# Fitting a nanobody to a bacterial nucleotidyltransferase

How do you bind a surface where acidic side chains sit beside aromatic rings? Carboxylates are costly to bury without polar partners, while rings tend to favor close, oily packing. Our target, a bacterial polymerase beta nucleotidyltransferase domain-containing protein, presents both to a 126-residue nanobody. Every structure and binding effect here is computed, not measured.

Target sequence: MQRLLTENIDRIRALCISYNVKSLFAFGSVCTDRFNEESDVDLLISFNPMEYGEYADTYFELAEKFENLLHRPVDLVTDKSLSNPYFIESINQTKTLIYGA

Starting nanobody: AVQLQASGGGFVQPGGSLRLSCAASGFTSGYRVNGWFRQAPGKEREFVSAIYLSYGITYYADSVKGRFTISRDNSKNTVYLQMNSLRAEDTATYYCARARFYLPELIDRASVYQVWGQGTQVTVSS

Predicted starting complex, target first:
Amino acid sequence: MQRLLTENIDRIRALCISYNVKSLFAFGSVCTDRFNEESDVDLLISFNPMEYGEYADTYFELAEKFENLLHRPVDLVTDKSLSNPYFIESINQTKTLIYGA
Amino acid sequence: AVQLQASGGGFVQPGGSLRLSCAASGFTSGYRVNGWFRQAPGKEREFVSAIYLSYGITYYADSVKGRFTISRDNSKNTVYLQMNSLRAEDTATYYCARARFYLPELIDRASVYQVWGQGTQVTVSS
Repeated sequence: MQRLLTENIDRIRALCISYNVKSLFAFGSVCTDRFNEESDVDLLISFNPMEYGEYADTYFELAEKFENLLHRPVDLVTDKSLSNPYFIESINQTKTLIYGA
Repeated sequence: AVQLQASGGGFVQPGGSLRLSCAASGFTSGYRVNGWFRQAPGKEREFVSAIYLSYGITYYADSVKGRFTISRDNSKNTVYLQMNSLRAEDTATYYCARARFYLPELIDRASVYQVWGQGTQVTVSS
């Protein structure tokens, strides 16, 4: 896991608490030595239950806050969007827990 | 900022084919999804297709499934829409758009796309 994430880990976890996050994983290049100045930060997120209709606002607000904190484009993938088996397999190859159980 | 240029429209007879291109320039790395929408005169803008650029996962409106194919060439920052078996009902201005975030349950909502191209006209008529 890159220094970008470990140096900001306390702030990342505080945002997770504030936005009702159940779990957060990093995956992709940010979990490898191929991460560079042009790489995006790939995150996999699951939320605790919340009111229908607030989910989208919570997602977009948190995604913006992660980008602002990390000064990088963030690809914030939800567990609800995981249906393609090749995509799931790709995530599982590098997936690393940041927050939650 | 990113700019999108849609091209490849034209006149075609029913049953014909066209290939649309959406070329992106500028800051492209902050956008996860490229989508195609269309709008006929007097109608609301309608979702056609989208692609998650990182992994190539595709989405189609029911009205175009089996006839249209979306693809990407990330090295050229270009997305294509191959339109086969065209019908009169496909006549519209076609717009490409990009969304910052990949949220597939909202993939068909124009409101989640931040950047829009000018559009290219497709006319299907005998």

Numbering runs sequentially along each chain, with no antibody scheme. Mutations are always in the nanobody, whose binding loops are CDR1, CDR2 and CDR3, and each design is made from the best design so far.

## Design 1: R32Y

Does R32Y, in CDR1, reduce binding to the target?

Result: Yes, predicted binding falls sharply.

The nanobody's R32 forms a salt bridge with target D40, hydrogen-bonds to the backbone of V74 and rests against D75. Tyrosine puts a neutral ring in place of that flexible cation, and no reliable binding arrangement emerges. The starting design stays.

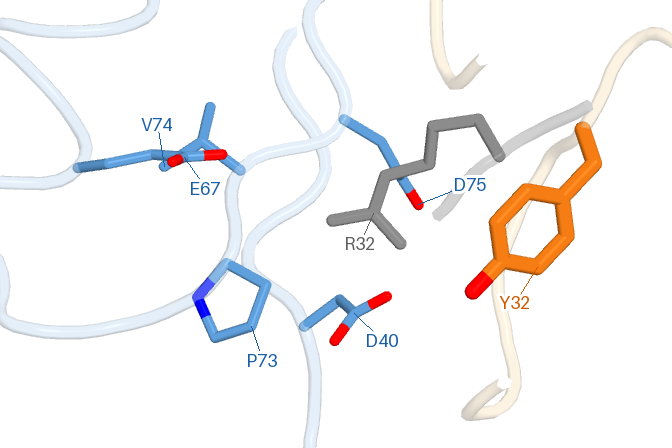
R32Y near target D40, V74 and D75, with the old side chain gray, the new one orange and target residues blue. Throughout, dashed lines are the polar contacts of just the one model drawn; the discussion ignores those that don't recur across predictions.

## Design 2: R100Y and P104A

Do R100Y and P104A, both in CDR3, help or hurt?

Result: They help predicted binding.

R100 forms salt bridges with target E64 and E67, whereas Y100 lies against E67 and hydrogen-bonds to it. A104 touches target S81, as proline did. Elsewhere, R32 gains a salt bridge to target D75, F101 meets target E64 and E105 meets target Y55, while L106 leaves target F60. The loop may be resettling, though neither mutation can be credited alone. Both carry forward.

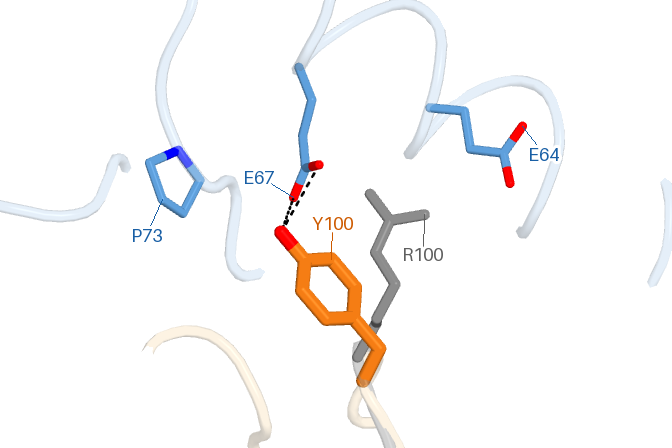
R100Y with target E64, E67 and P73.

## Design 3: Y100R and L106F

How does the CDR3 variant with Y100R and L106F stack up against the best design so far?

Result: Roughly level in predicted binding.

Arginine recovers its salt bridges to target E64 and E67, and F106 adds target Y55 to leucine's contact with A56. However, F101 loses target E64, and E105 loses a hydrogen bond to target T78. The mutations may offset each other, or each may matter little. Design 2 stays.

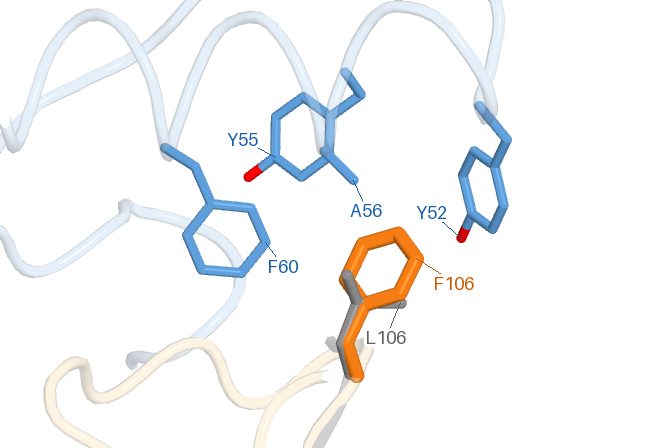
L106F with target Y55, A56 and F60.

## Design 4: R32N

Does the R32N variant gain or lose affinity?

Result: It loses a great deal of predicted affinity.

Asparagine hydrogen-bonds to target D75 but gives up arginine's salt bridges to D40 and D75 and its bond to the V74 backbone. The nanobody's Y55 picks up target F27, and F101 loses target E64. A short, neutral amide seems a poor match for this acidic patch, and it is dropped.

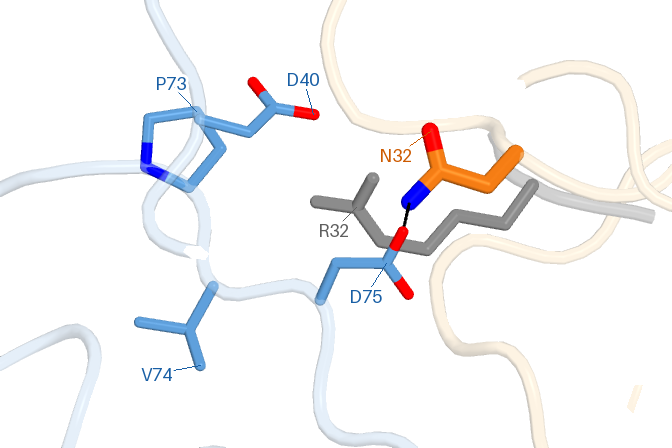
R32N with target D40, V74 and D75.

## Design 5: Y102F and E105D

Do Y102F and E105D, in CDR3, reduce binding?

Result: Yes, they reduce modelled binding.

Y102 lies against target V77 and S81, and its backbone hydrogen-bonds to target Y59. Phenylalanine keeps only S81. E105 hydrogen-bonds to target Y55 and T78 and packs against them and K80, while the shorter aspartate merely grazes Y55 and K80. Either loss could be responsible, and neither mutation is kept.

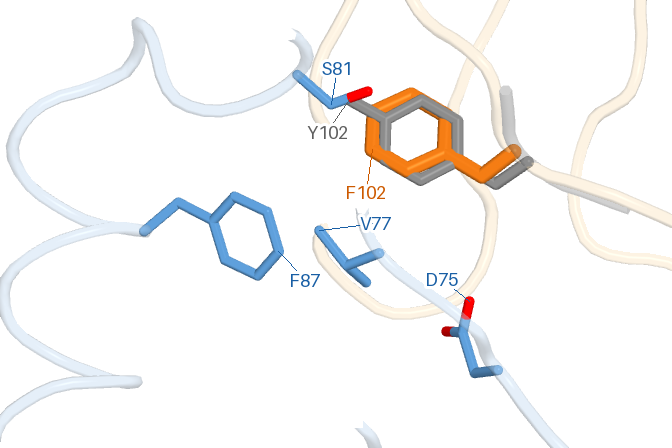
Y102F with target V77, S81 and F87.

## Design 6: E105Q

Does E105Q help or hurt?

Result: Neither; predicted binding holds.

Glutamine keeps the hydrogen bond to target Y55 and the contact with K80, but lets go of T78. Nearby, Y102 gains a bond to the target's S81 backbone and L103 reaches target T78, while the nanobody's F101 and V112 lose some packing. The charge at 105 appears dispensable, but with no gain, glutamate stays.

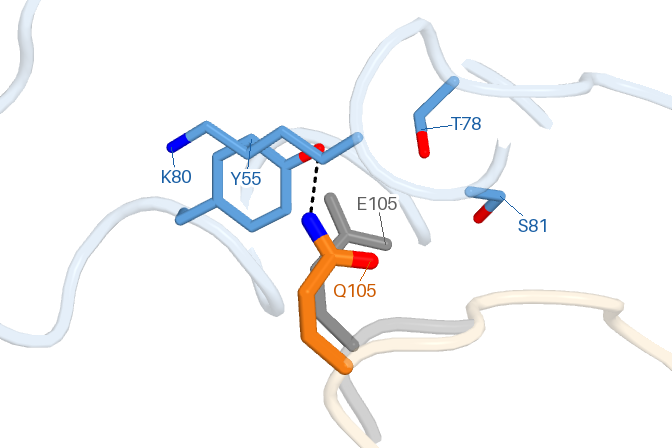
E105Q with target Y55, T78 and K80.

## Design 7: R32N and L106F

How does the variant with R32N and L106F compare with the best design so far?

Result: Far behind it in predicted binding.

The mutations remove the arginine paired with target D40 and D75 and enlarge the leucine beside target A56. The resulting complex is too uncertain to read contacts from. R32N is the likelier cause, since it does similar damage alone. Both are discarded.

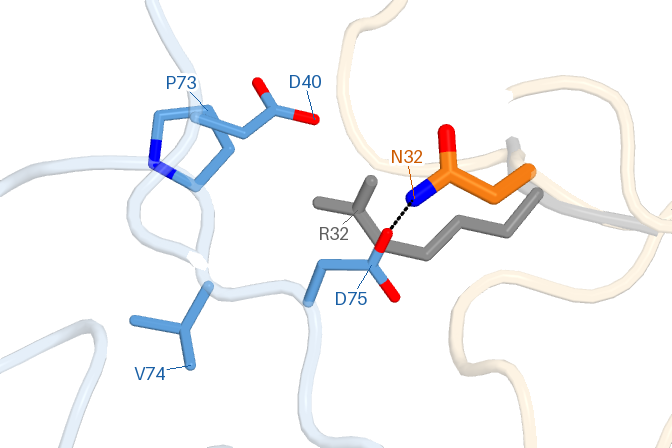
R32N with target D40, P73, V74 and D75.

## Design 8: R32P and F101Y

Does the nanobody gain or lose affinity with R32P and F101Y?

Result: It loses heavily, by prediction.

Proline removes the charge facing target D40 and D75 and constrains the CDR1 backbone. F101Y adds a hydroxyl to a CDR3 ring lying against target Y59, F60, A63, E64 and E67. No dependable placement is found. The earlier losses at 32 point to proline, leaving the effect of F101Y unknown. Design 2 stays.

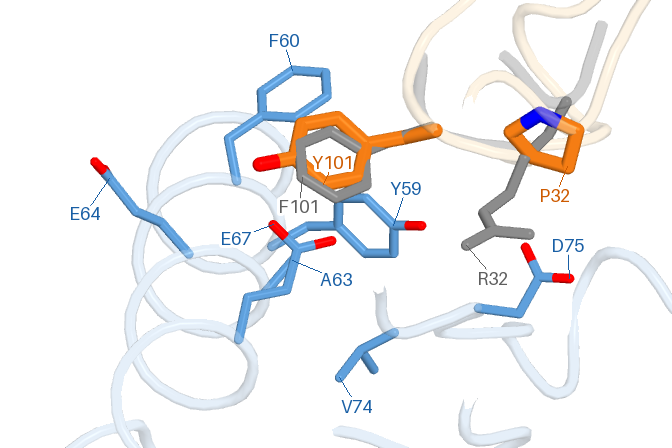
F101Y and R32P with target Y59, F60, E67, V74 and D75.

## Design 9: Y102E

Does Y102E reduce binding to the target?

Result: Yes, computed binding drops steeply.

The ring that covers target V77 and S81 becomes a carboxylate. Lost packing and a negative charge near target D75 are plausible causes, although the variant cannot be positioned reliably enough to check. Tyrosine stays.

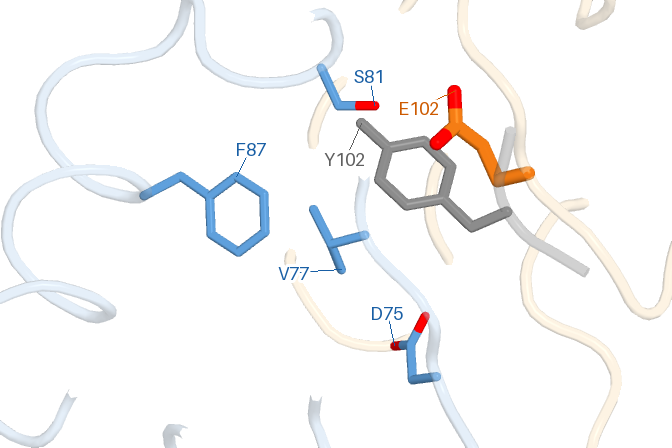
Y102E, laid onto the earlier design's pose, with target D75, V77, S81 and F87.

## Design 10: S54K

Does S54K, in CDR2, help or hurt?

Result: It hurts predicted binding.

Serine only brushes target D75, while lysine forms a salt bridge with target D42. Yet the nanobody's R32 now trades its bridge to target D40 for one to E67. The added charge may disturb a more valuable pairing next door, and it is not kept.

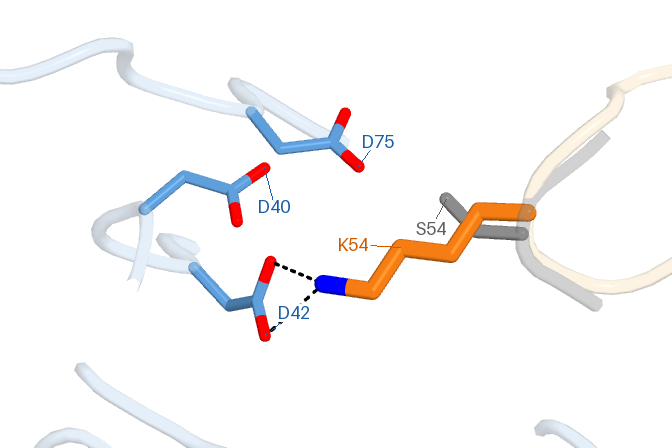
S54K with target D40, D42 and D75.

## Design 11: R32Q

Where does the R32Q variant stand against the best design so far?

Result: Behind it in modelled binding.

Glutamine hydrogen-bonds to target D40 and still rests on D75, but the salt bridges and the V74 backbone bond are gone. The loss is milder than with asparagine, suggesting that a longer polar side chain does part of arginine's job. R32 stays.

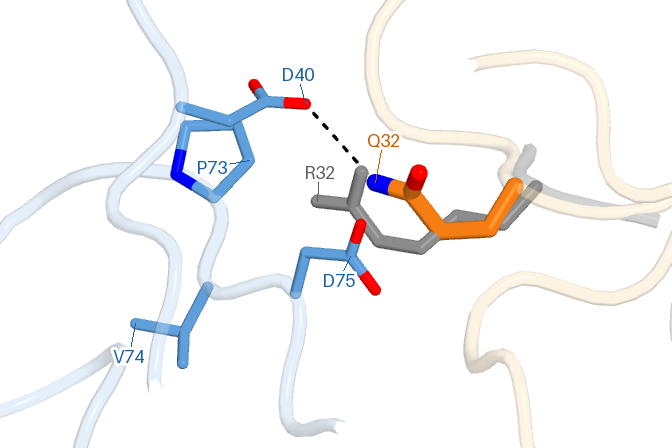
R32Q with target D40, V74 and D75.

## Design 12: F101R and L106Y

Does the variant with F101R and L106Y gain or lose affinity?

Result: It gains predicted affinity.

R101 preserves phenylalanine's packing against target Y59, F60 and A63, and adds a salt bridge to E67 and a hydrogen bond to the V74 backbone. Arginine's hydrocarbon stem and charged tip seem suited to this border between rings and acids. Y106 keeps leucine's contact with target A56 and adds target Y55. The gain belongs to the pair, and this becomes the best design so far.

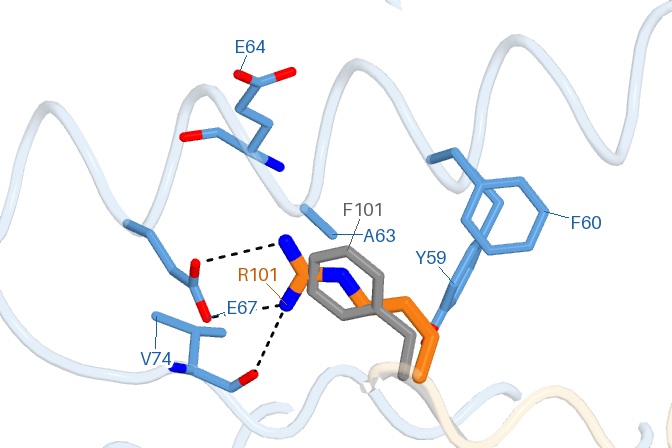
F101R with target Y59, F60, A63, E67 and V74.

## Design 13: R32Y

Does R32Y reduce binding in this new background?

Result: Yes, predicted binding again falls sharply.

Here R32 still pairs with target D40, bonds to the V74 backbone and touches D75. With tyrosine, no convincing complex forms in the prediction. The nanobody's new R101 apparently cannot stand in for R32, so design 12 stays.

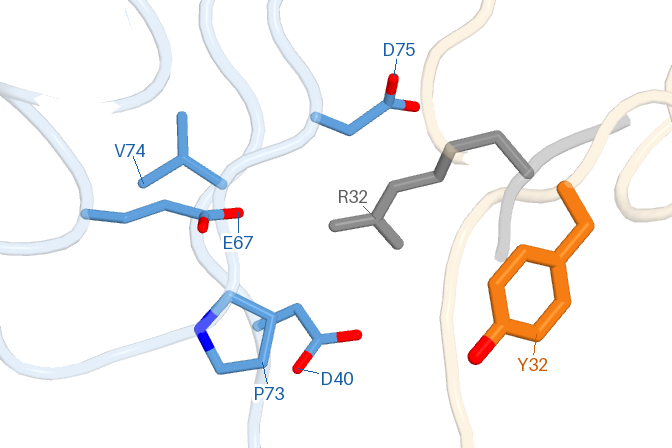
R32Y with target D40, E67, V74 and D75.

## Design 14: Y102H

Does Y102H help or hurt?

Result: It hurts computed binding.

Histidine retains the backbone hydrogen bond to target Y59 but loses tyrosine's packing against V77 and S81. L103 gains a contact with target A56. The smaller, more polar ring probably covers this surface less well, and Y102 stays.

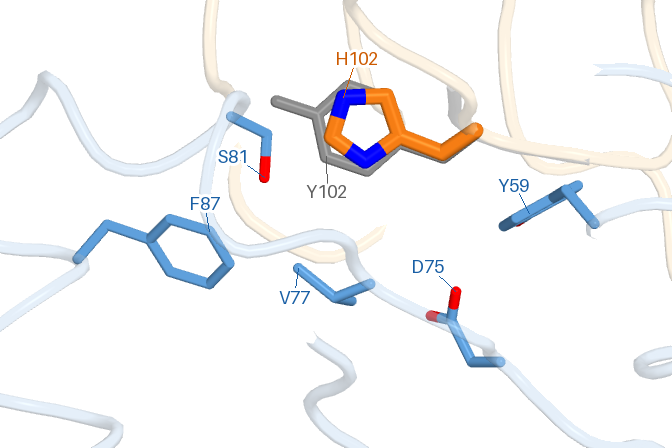
Y102H with target Y59, V77 and S81.

## Design 15: R32Y and S54R

How does the variant with R32Y and S54R stack up against the best design so far?

Result: Far behind it in predicted binding.

The pair removes the cation facing target D40 and installs one in CDR2, where serine just skims target D75. The modelled arrangement is too doubtful to assign contacts. Arginine at 54 does not rescue R32Y, and neither carries forward.

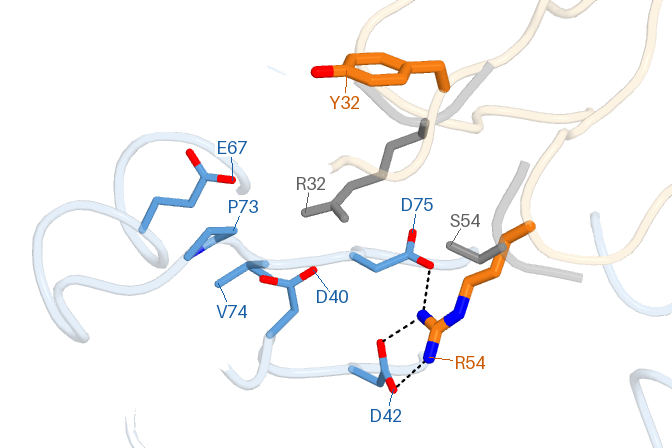
R32Y and S54R with target D40, D42 and D75.

## Design 16: I57Y

Does the nanobody gain or lose affinity with I57Y, in CDR2?

Result: It loses predicted affinity.

Like isoleucine, tyrosine sits against target N84 and F87, and it even adds a hydrogen bond to the F87 backbone. The contacts do not explain the loss. Isoleucine stays.

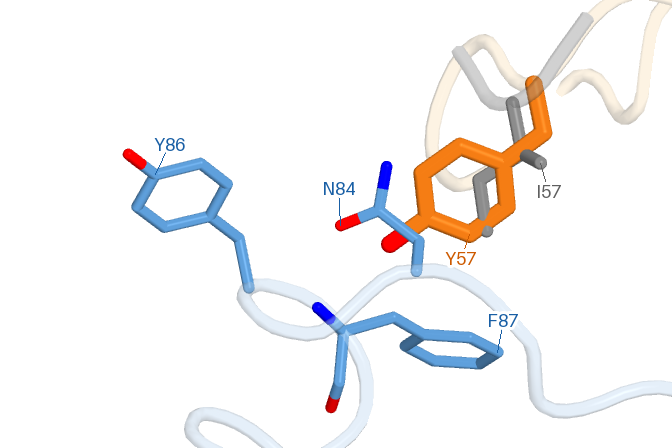
I57Y with target N84, Y86 and F87.

## Design 17: L103F

Does L103F, in CDR3, reduce binding to the target?

Result: No, it increases predicted binding.

Leucine touches target Y59 and F60. Phenylalanine keeps both and extends to target Y55, A56 and T78, probably filling this aromatic patch more completely. Y102 also gains packing against target F87, and E105 against target T78. The mutation is kept.

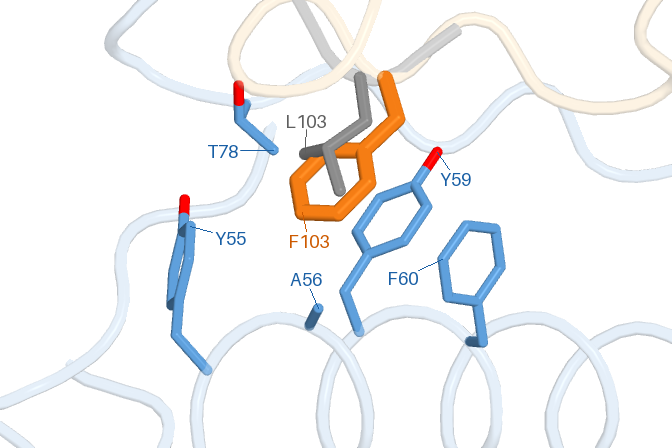
L103F with target Y55, A56, Y59, F60 and T78.

## The best design overall

Design 17 carries R100Y, F101R, L103F, P104A and L106Y, all in CDR3. It is predicted to bind far better than the starting nanobody, with a confidently modelled interface.

Final sequence: AVQLQASGGGFVQPGGSLRLSCAASGFTSGYRVNGWFRQAPGKEREFVSAIYLSYGITYYADSVKGRFTISRDNSKNTVYLQMNSLRAEDTATYYCARAYRYFAEYIDRASVYQVWGQGTQVTVSS

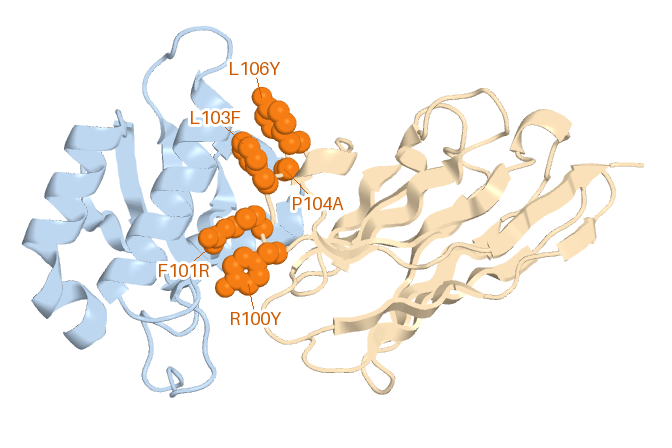
The final complex, with the target pale blue, the nanobody pale orange and side chains that differ from the start as orange spheres.

## What this target wants from a binder

The predictions favor arginine at nanobody position 32, where it reaches target D40, D75 and the V74 backbone. Every replacement tried fares worse, glutamine least so.

In CDR3, they favor large aromatic side chains: tyrosine at 102 against target V77 and F87, and phenylalanine at 103 among target Y55, Y59 and F60. The nanobody's R101 with Y106, and Y100 with A104, are supported as pairs, with positions 100 and 101 both engaging target E67. Position 105 accepts glutamate or glutamine, either of which can hydrogen-bond to target Y55.

In CDR2, the favored design keeps serine at 54 and isoleucine at 57. The nanobody's Y52 and Y55 also rest on target F87, though neither is varied.

The predictions argue against glutamate or histidine at 102, Y102F combined with E105D, lysine at 54 and tyrosine at 57. Those last two each add a salt bridge or hydrogen bond and still lower predicted binding, so a new polar contact is not enough on its own.